Biochemist: This site on insect chemosensory protein 1 mixes nonpolar side chains with lysines and glutamates, across helices and loops. How does a nanobody cover the greasy parts while accommodating the charges?

The target is: MKCLTIAALLFVAGLSIAEKYTDKYDNIDVDEILENRKLLVPYIKCVLDEGRCTPDGKELKAHIKDGMQTACAKCTDKQKVSARKIVKHIKQHEADYWEQMKAKYDPKDEFKEIYEGFLAGQN

The starting nanobody is: EVQLVESGGGLVQPGGSLTLSCAASGFTGPPPFMAWYRQAPGKKRELVAFIIEGGNKYYMDSVKGRFTISRDNAKNSVYLQMNSLRAEDTAVYYCAAKSSYQTSFSWGQGTLVTVSS

Here is the predicted structure of the unmutated complex.
């Protein structure tokens, strides 16, 4: 009986430390950025290694590949909502940049079903 | 060392059911991403379903409504409940997982499912 209690505590502690990306930048107003190409394009250029990155842009760039490969599994709930909104906007309104992002981060088209499945999910 | 071990495959009649299991070991905690793939004879391996930490799930269209993916974080296991099986579901089924310290997926050896009268 007492051995089960110790094992359960160790198991719960391991499970409660789910690996997530930092939430430091989760309060950024994504809608404001998406509504203004002058704000959006520098982030796109950062992600494509074609411009300087702000601290939050550097954090975004560091996680794009893993996010595409794993359906944003390490994203916070707020980051999942934001990621879907950002990618849907770029696909619809910045198609050339979207093709460049795919070419950089998934050049063999290996993870399309995974990230498209994530994008089709509900908030 | 990361290991994925599938089990539960076998021969089943059309309309039957099977539950596939995949036991994961060597991960520091529950893998954020786990999936089932399958490979039919002469075909490329294809994604069947995935489940992520937090419970979001995905199914390919041909199995939606018939298959259910689930996970048990206490056992570091992922399951595929397959109902209403059809001949076209015949394949080797592979478990896949990825954590943040990996650049590629870890794969199991596969378990054969044969749907035949």
């Amino acid at each position: 009986m007492k051995c089960l209690t110790i094992a359960a505590l160790l198991f719960v502690a391991g499970l409660s430390i789910a690996e997530k990306y930092t939430d430091k930048y989760d309060n950024i107003d994504v809608d404001e950025i998406l509504e203004n190409r002058k704000l959006l394009v520098p982030y796109i250029k950062c992600v494509l290694d074609e411009g300087r990155c702000t601290p939050d842009g550097k954090e975004l760039k560091a996680h794009i590949k893993d996010g595409m490969q794993t359906a944003c599994a390490k994203c916070t709930d707020k980051q999942k909502v934001s990621a879907r909104k950002i990618v849907k906007h770029i696909k619809q309104h910045e198609a050339d940049y979207w093709e460049q992002m795919k070419a950089k981060y998934d050049p063999k088209d290996e993870f399309k079903e995974i990230y498209e499945g994530f994008l089709a999910g509900q908030n | 060392e990361v290991q994925l071990v599938e089990s539960g495959g076998g021969l089943v009649q059309p309309g039957g059911s099977l539950t596939l299991s995949c036991a994961a070991s060597g991960f520091t905690g529950p893998p954020p991403f786990m999936a089932w793939y399958r490979q039919a004879p002469g075909k490329k391996r294809e994604l069947v379903a995935f489940i992520i930490e937090g419970g979001n799930k995905y199914y390919m269209d041909s199995v939606k409504g018939r298959f259910t993916i689930s996970r048990d974080n206490a056992k570091n296991s992922v399951y595929l409940q397959m109902n209403s099986l059809r001949a076209e579901d015949t394949a080797v089924y592979y478990c896949a997982a990825k954590s943040s310290y990996q650049t590629s997926f870890s794969w199991g050896q596969g378990t054969l499912v044969t749907v035949s009268s």

Structural biologist: Every structure and binding effect here is computed, not measured. All mutations are in the nanobody, numbered sequentially rather than by an antibody scheme. Each mutant faces the baseline, the best design so far.

Biochemist: Would Tyr58→Thr with Phe105→Ile count as affinity maturation?

Structural biologist: No, predicted affinity erodes sharply. In the baseline, Tyr58 lies against target Gly117, and Phe105 against target Phe111 and Ile114. Removing both rings may sacrifice packing, but the mutant has no reliable pose to confirm that.

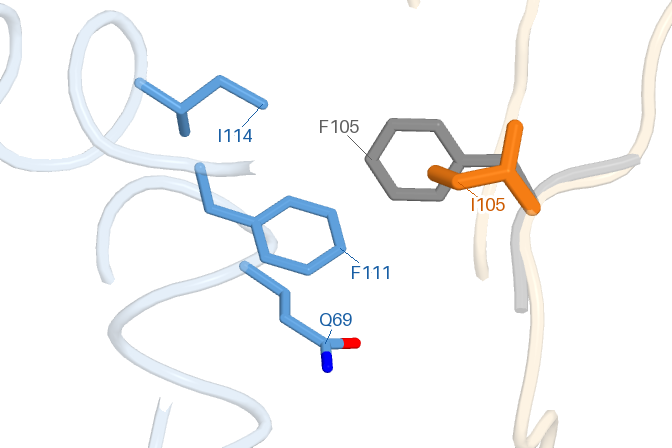
Phe105→Ile overlaid on the baseline pose, with the old side chain gray, the new orange, and target Gln69, Phe111 and Ile114 blue. Throughout, dashed lines are the polar contacts of just the one model drawn; only those that persist from model to model count as bonds in the text.

Biochemist: With Pro32→Asn, Phe50→His, Asn56→Asp and Ser100→Arg, is the binder less sticky?

Structural biologist: Yes, much less, by prediction. The mutations alter Pro32 and Phe50, both packing residues, and Ser100, which hydrogen-bonds to target Glu19 and Lys74. The new contacts are uncertain, and no single change can be blamed.

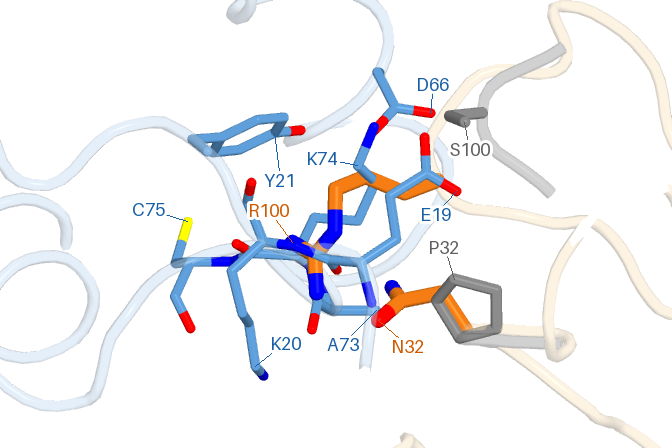
Ser100→Arg and Pro32→Asn overlaid on the baseline pose, with target Glu19, Ala73 and Lys74.

Biochemist: Would Pro30→Met with Pro32→Glu outcompete the baseline?

Structural biologist: No, it is expected to lose badly. Pro32 rests on target Ala73 and Lys74, while Pro30 has no lasting contact. Replacing two prolines might loosen CDR1, though no trustworthy pose emerges.

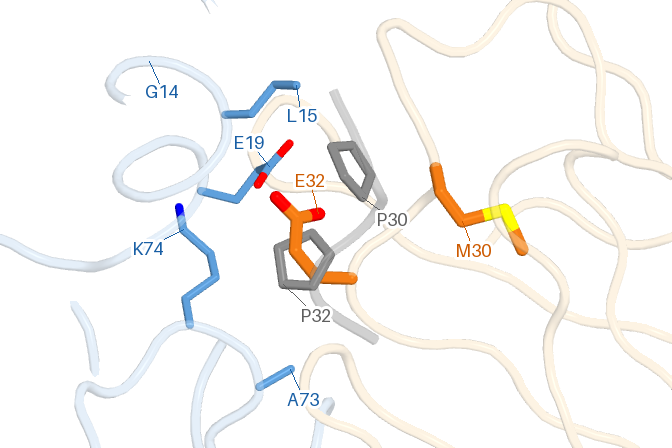
Pro32→Glu and Pro30→Met, with target Glu19, Ala73 and Lys74.

Biochemist: Do Phe33→His, Ile52→Trp, Asn56→Tyr and Thr103→Ser mature affinity?

Structural biologist: No, computed affinity falls steeply. Phe33 originally covers target Thr70 and Ile114, and Ile52 meets target Ala73. Polar histidine or bulky tryptophan may fit poorly there, but the mutant cannot be placed confidently.

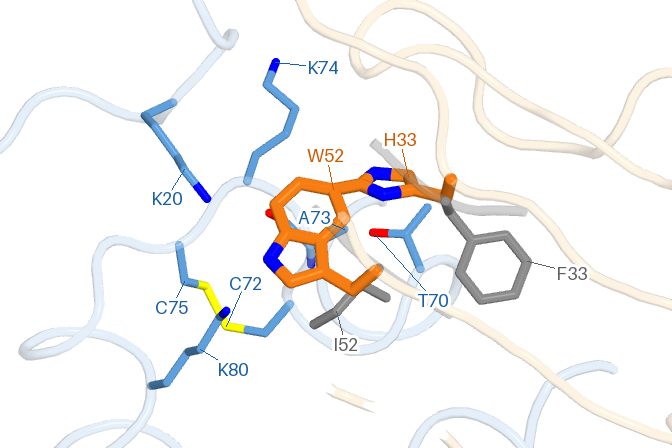
Ile52→Trp and Phe33→His overlaid on the baseline pose, with target Thr70 and Ala73.

Biochemist: Do Glu53→Ile and Asn56→Asp make it less sticky?

Structural biologist: No, it is predicted to be stickier, and becomes the baseline. Asn56 only grazes target Lys80, whereas negatively charged Asp56 forms a salt bridge with it. Position 53 trades packing against target Ala18 for light contacts with Ala18, Lys20 and Ala73. The bridge is a plausible cause, although the two mutations are not separated.

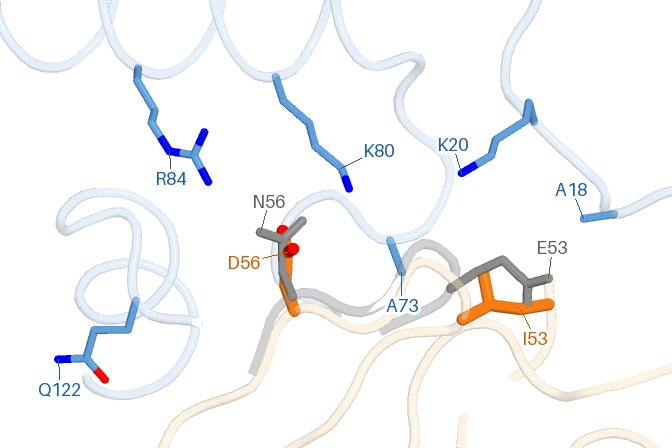
Glu53→Ile and Asn56→Asp, with target Ala18 and Lys80.

Biochemist: Would Pro32→Glu, Phe50→His, Tyr58→Lys and Thr103→Asp beat that baseline?

Structural biologist: No, the prediction is a heavy loss. Glu32 reaches more of the target, but His50 loses target Ile114, and Lys58 only skims target Gly117 and Gln122, where tyrosine packs. Position 103 still just brushes target Gln69. Lost aromatic packing may dominate.

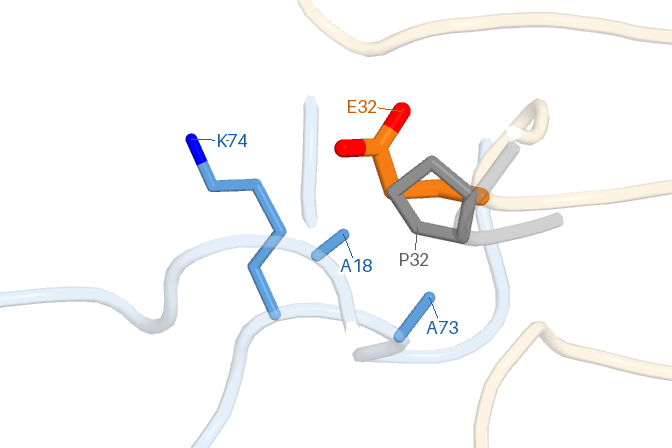
Pro32→Glu, with target Ala18, Ala73 and Lys74.

Biochemist: Is Lys57→Leu with Phe105→Ser affinity-maturing?

Structural biologist: No, modelled affinity drops greatly. Leu57 gives up lysine's contact with target Asn123, and Ser105 loses the ring's packing against target Gln69, Phe111 and Ile114. Serine is probably too small and polar for that patch.

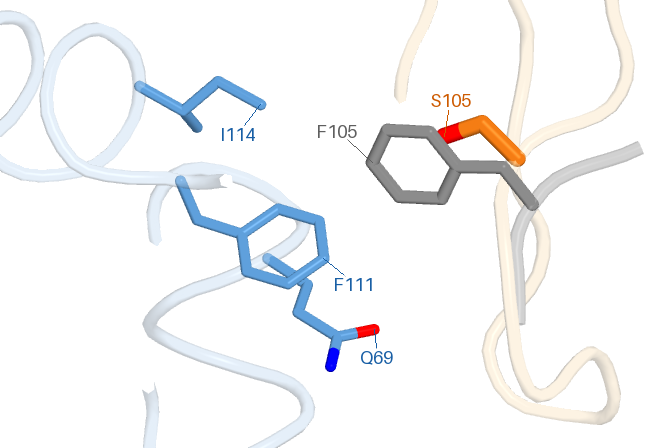
Phe105→Ser, with target Gln69, Phe111 and Ile114.

Biochemist: Does stickiness fall with Pro32→Trp, Ile52→Val, Lys98→Arg and Ser100→Lys?

Structural biologist: Yes, predicted binding is far weaker. Lys98 pairs with target Asp66 and hydrogen-bonds to Gln69, while Pro32 and Ser100 touch target Lys74. Added bulk and positive charge could be unwelcome there, but no dependable pose supports an explanation.

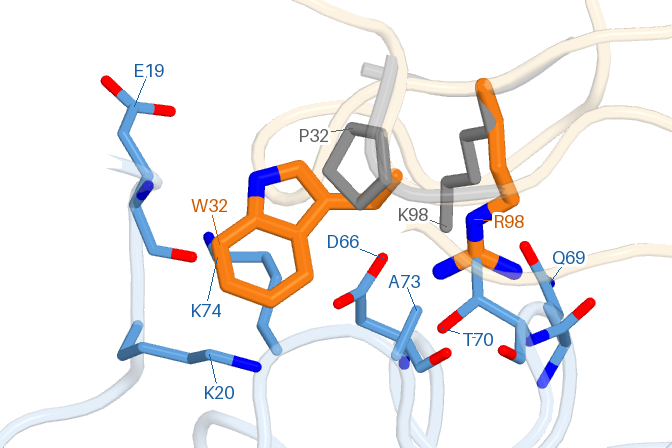
Lys98→Arg and Pro32→Trp overlaid on the baseline pose, with target Asp66, Gln69 and Lys74.

Biochemist: Would Phe50→Val with Asp56→Glu win the competition for the target?

Structural biologist: No, it is expected to trail far behind. Glu56 keeps the bridge to target Lys80 and adds one to Arg84, yet Val50 loses target Ala71 and scarcely reaches Ile114. An extra charge pair apparently cannot replace the ring's packing.

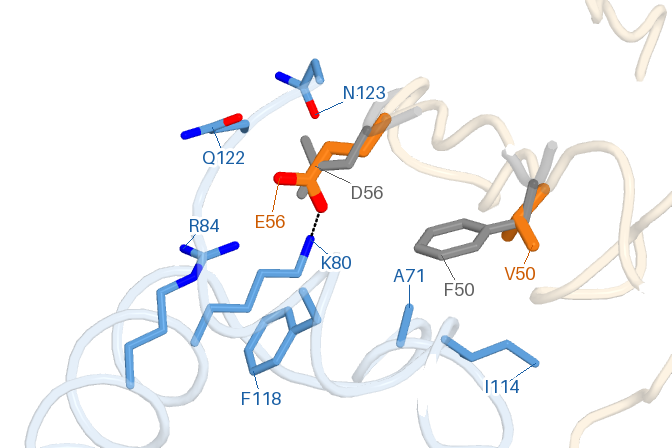
Asp56→Glu and Phe50→Val, with target Ala71, Lys80, Arg84 and Ile114.

Biochemist: Would Tyr59→Trp and Phe105→Trp mature affinity?

Structural biologist: No, they severely erode predicted affinity, leaving the pose unresolved. Tyr59 hardly meets target Gln122, whereas Phe105 sits against target Phe111 and Ile114, where tryptophan may be too large.

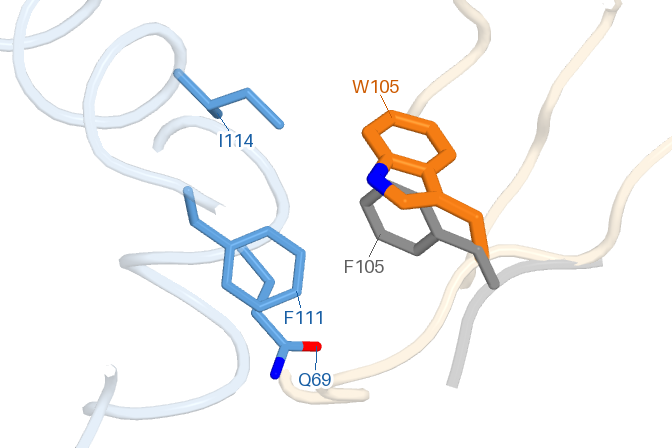
Phe105→Trp overlaid on the baseline pose, with target Phe111 and Ile114.

Biochemist: Is a mutant with Phe33→Val and Ile52→Thr less sticky?

Structural biologist: No, it is modelled as stickier, so both mutations carry forward. Val33 keeps target Thr70 but releases Ile114, and Thr52 retains target Ala73. Binder Phe50 gains target Gly117, while binder Lys98 gains target Phe111 but loses its Asp66 salt bridge. Smaller side chains may let their neighbours settle differently.

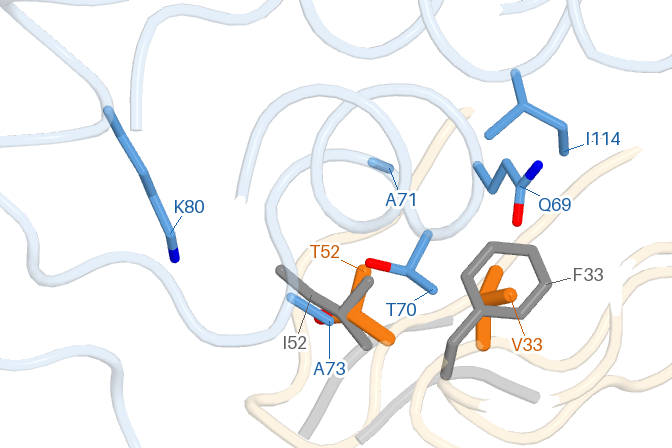
Phe33→Val and Ile52→Thr, with target Thr70, Ala73 and Ile114.

Biochemist: Could Val33→Asn, Asp56→Gln, Ser104→Tyr and Phe105→Lys outcompete the baseline?

Structural biologist: No, they are predicted to lose by a wide margin. The new geometry is uncertain, but they remove the charge facing target Lys80, replace a serine bonded to target Glu110, and make two nonpolar contact residues polar.

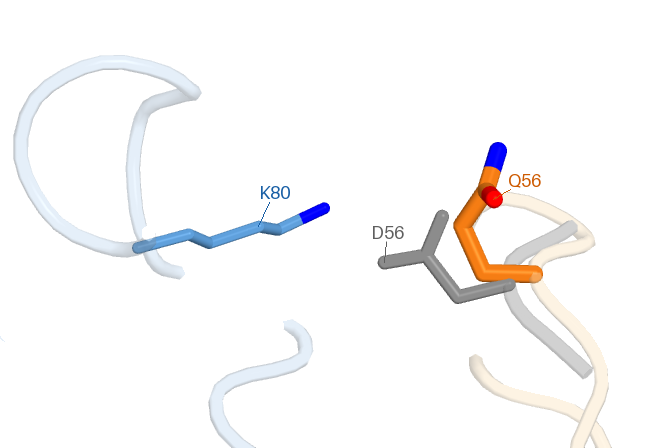
Asp56→Gln overlaid on the baseline pose, with target Lys80.

Biochemist: Do Thr52→Tyr and Ile53→Gln amount to maturation?

Structural biologist: No, computed affinity is much lower, with no convincing pose. Thr52 sits against target Ala73, which Ile53 only brushes. Tyrosine may crowd that spot, consistent with the earlier tryptophan mutant.

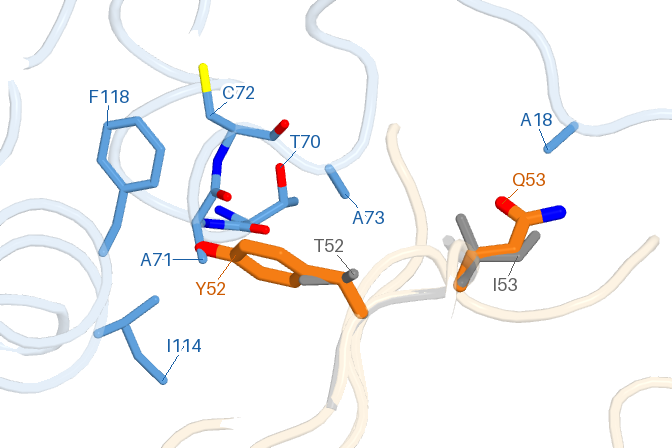
Thr52→Tyr and Ile53→Gln overlaid on the baseline pose, with target Ala18 and Ala73.

Biochemist: With Gly29→Ser and Val33→Leu, does it lose stickiness?

Structural biologist: No, predicted stickiness rises, making this the baseline. Leu33 keeps target Thr70 and reaches Ile114, which valine misses. Leucine may restore that nonpolar contact without phenylalanine's bulk. Position 29 makes no persistent contact either way, though an indirect contribution is possible.

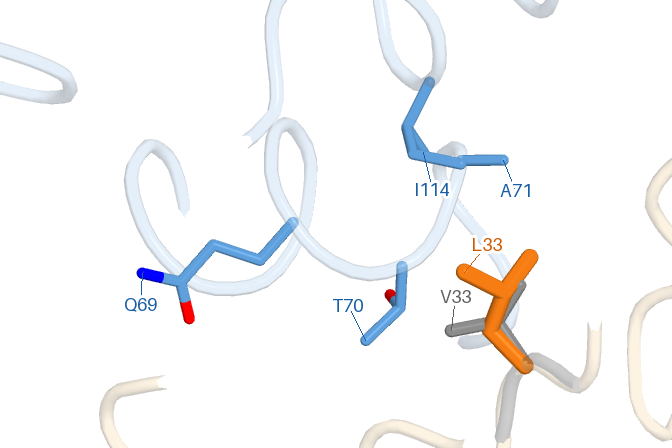
Val33→Leu, with target Thr70 and Ile114.

Biochemist: Would Leu33→Phe, Ile53→Val, Ser100→Tyr and Phe105→Leu displace the baseline from the target?

Structural biologist: No, this mutant is expected to fare far worse. Tyr100 replaces serine's hydrogen bonds to target Asp66 and Lys74 with packing alone, while the other three positions keep their packing partners or light contacts. Those lost bonds may matter, as may the bulk at 33 or position 105's lost backbone bond to target Glu110.

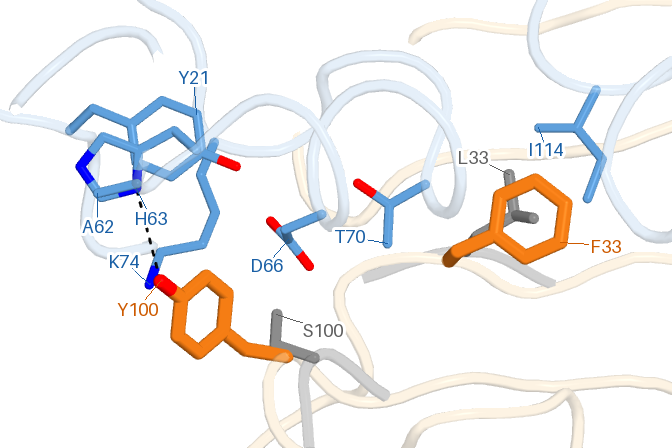
Leu33→Phe and Ser100→Tyr, with target Asp66, Thr70, Lys74 and Ile114.

Biochemist: Are Leu33→Asp, Thr52→Leu, Ile53→Arg and Tyr58→Asn affinity-maturing?

Structural biologist: No, predicted affinity plunges. Aspartate puts a charge where leucine covers target Thr70 and Ile114, and the ring facing target Gly117 disappears. Both could be costly, though the mutant's placement is unreliable.

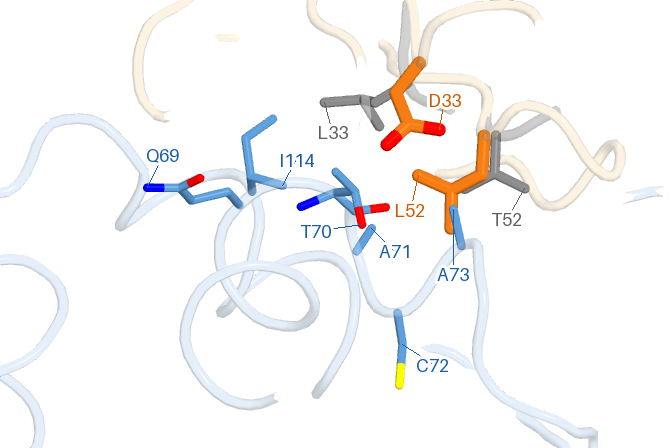
Leu33→Asp and Thr52→Leu overlaid on the baseline pose, with target Thr70, Ala73 and Ile114.

Biochemist: Do Gln102→Pro, Thr103→Asp, Ser104→Thr and Phe105→Leu leave it less sticky?

Structural biologist: No, it is computed to be stickier, and all four are kept. Asp103 exchanges glancing contacts for a salt bridge with target Lys65, while Pro102 drops a faint contact with target Gln69. Thr104 and the Leu105 backbone preserve hydrogen bonds to target Glu110, and leucine still covers target Phe111 and Ile114. The bridge may help, but Asp103 and Leu105 also occur in losing mutants, so context appears to matter.

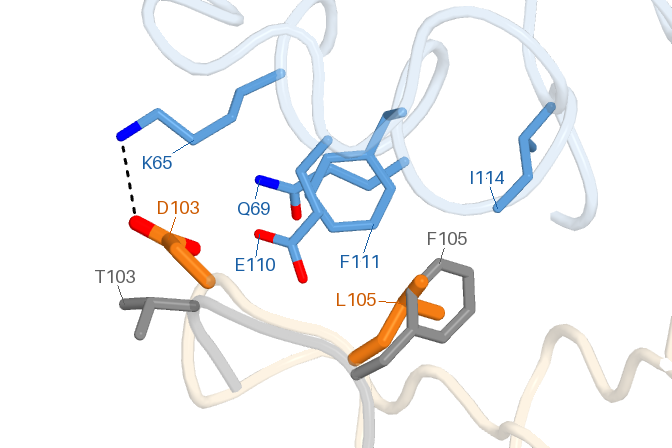
Phe105→Leu and Thr103→Asp, with target Lys65, Glu110, Phe111 and Ile114.

Biochemist: Which design is best overall?

Structural biologist: That one, with a confidently modelled interface and far better predicted binding than the start. It carries Ser29, Leu33, Thr52, Ile53, Asp56, Pro102, Asp103, Thr104 and Leu105.

Its sequence is: EVQLVESGGGLVQPGGSLTLSCAASGFTSPPPLMAWYRQAPGKKRELVAFITIGGDKYYMDSVKGRFTISRDNAKNSVYLQMNSLRAEDTAVYYCAAKSSYPDTLSWGQGTLVTVSS

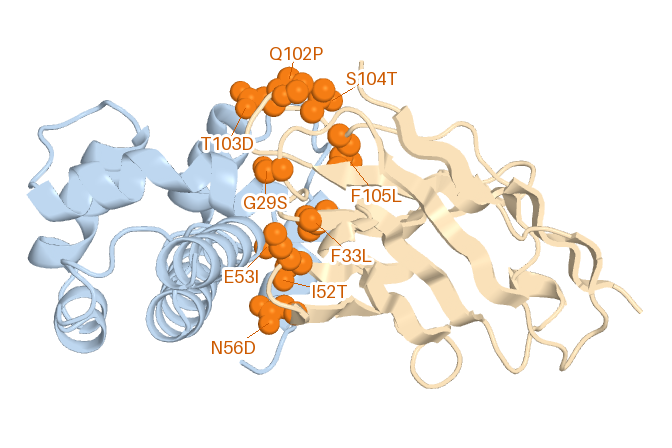
The final complex, with the target pale blue, the binder pale orange, and side chains that differ from the start as orange spheres.

Biochemist: So what does this target want from a binder?

Structural biologist: The predictions favor a nonpolar cluster around target Ile114, built from binder Leu33, Leu47, Phe50 and Leu105 or Phe105, with binder Tyr58 against target Gly117. Around it, they favor acidic side chains at binder 56 and 103, facing target Lys80 and Lys65. Small hydroxyl-bearing residues at binder 100 and 104 bond to target Lys74 and Glu110, and binder Lys98 bonds to target Gln69.

Since the mutations come in groups, the cautions are inferences: keep binder 52 compact, retain Pro32 and the rings of Phe50 and Tyr58, avoid polar residues at 33 and 105, and avoid bulk at 100 or tryptophan at 105. Salt bridges look most useful when the nonpolar packing stays intact.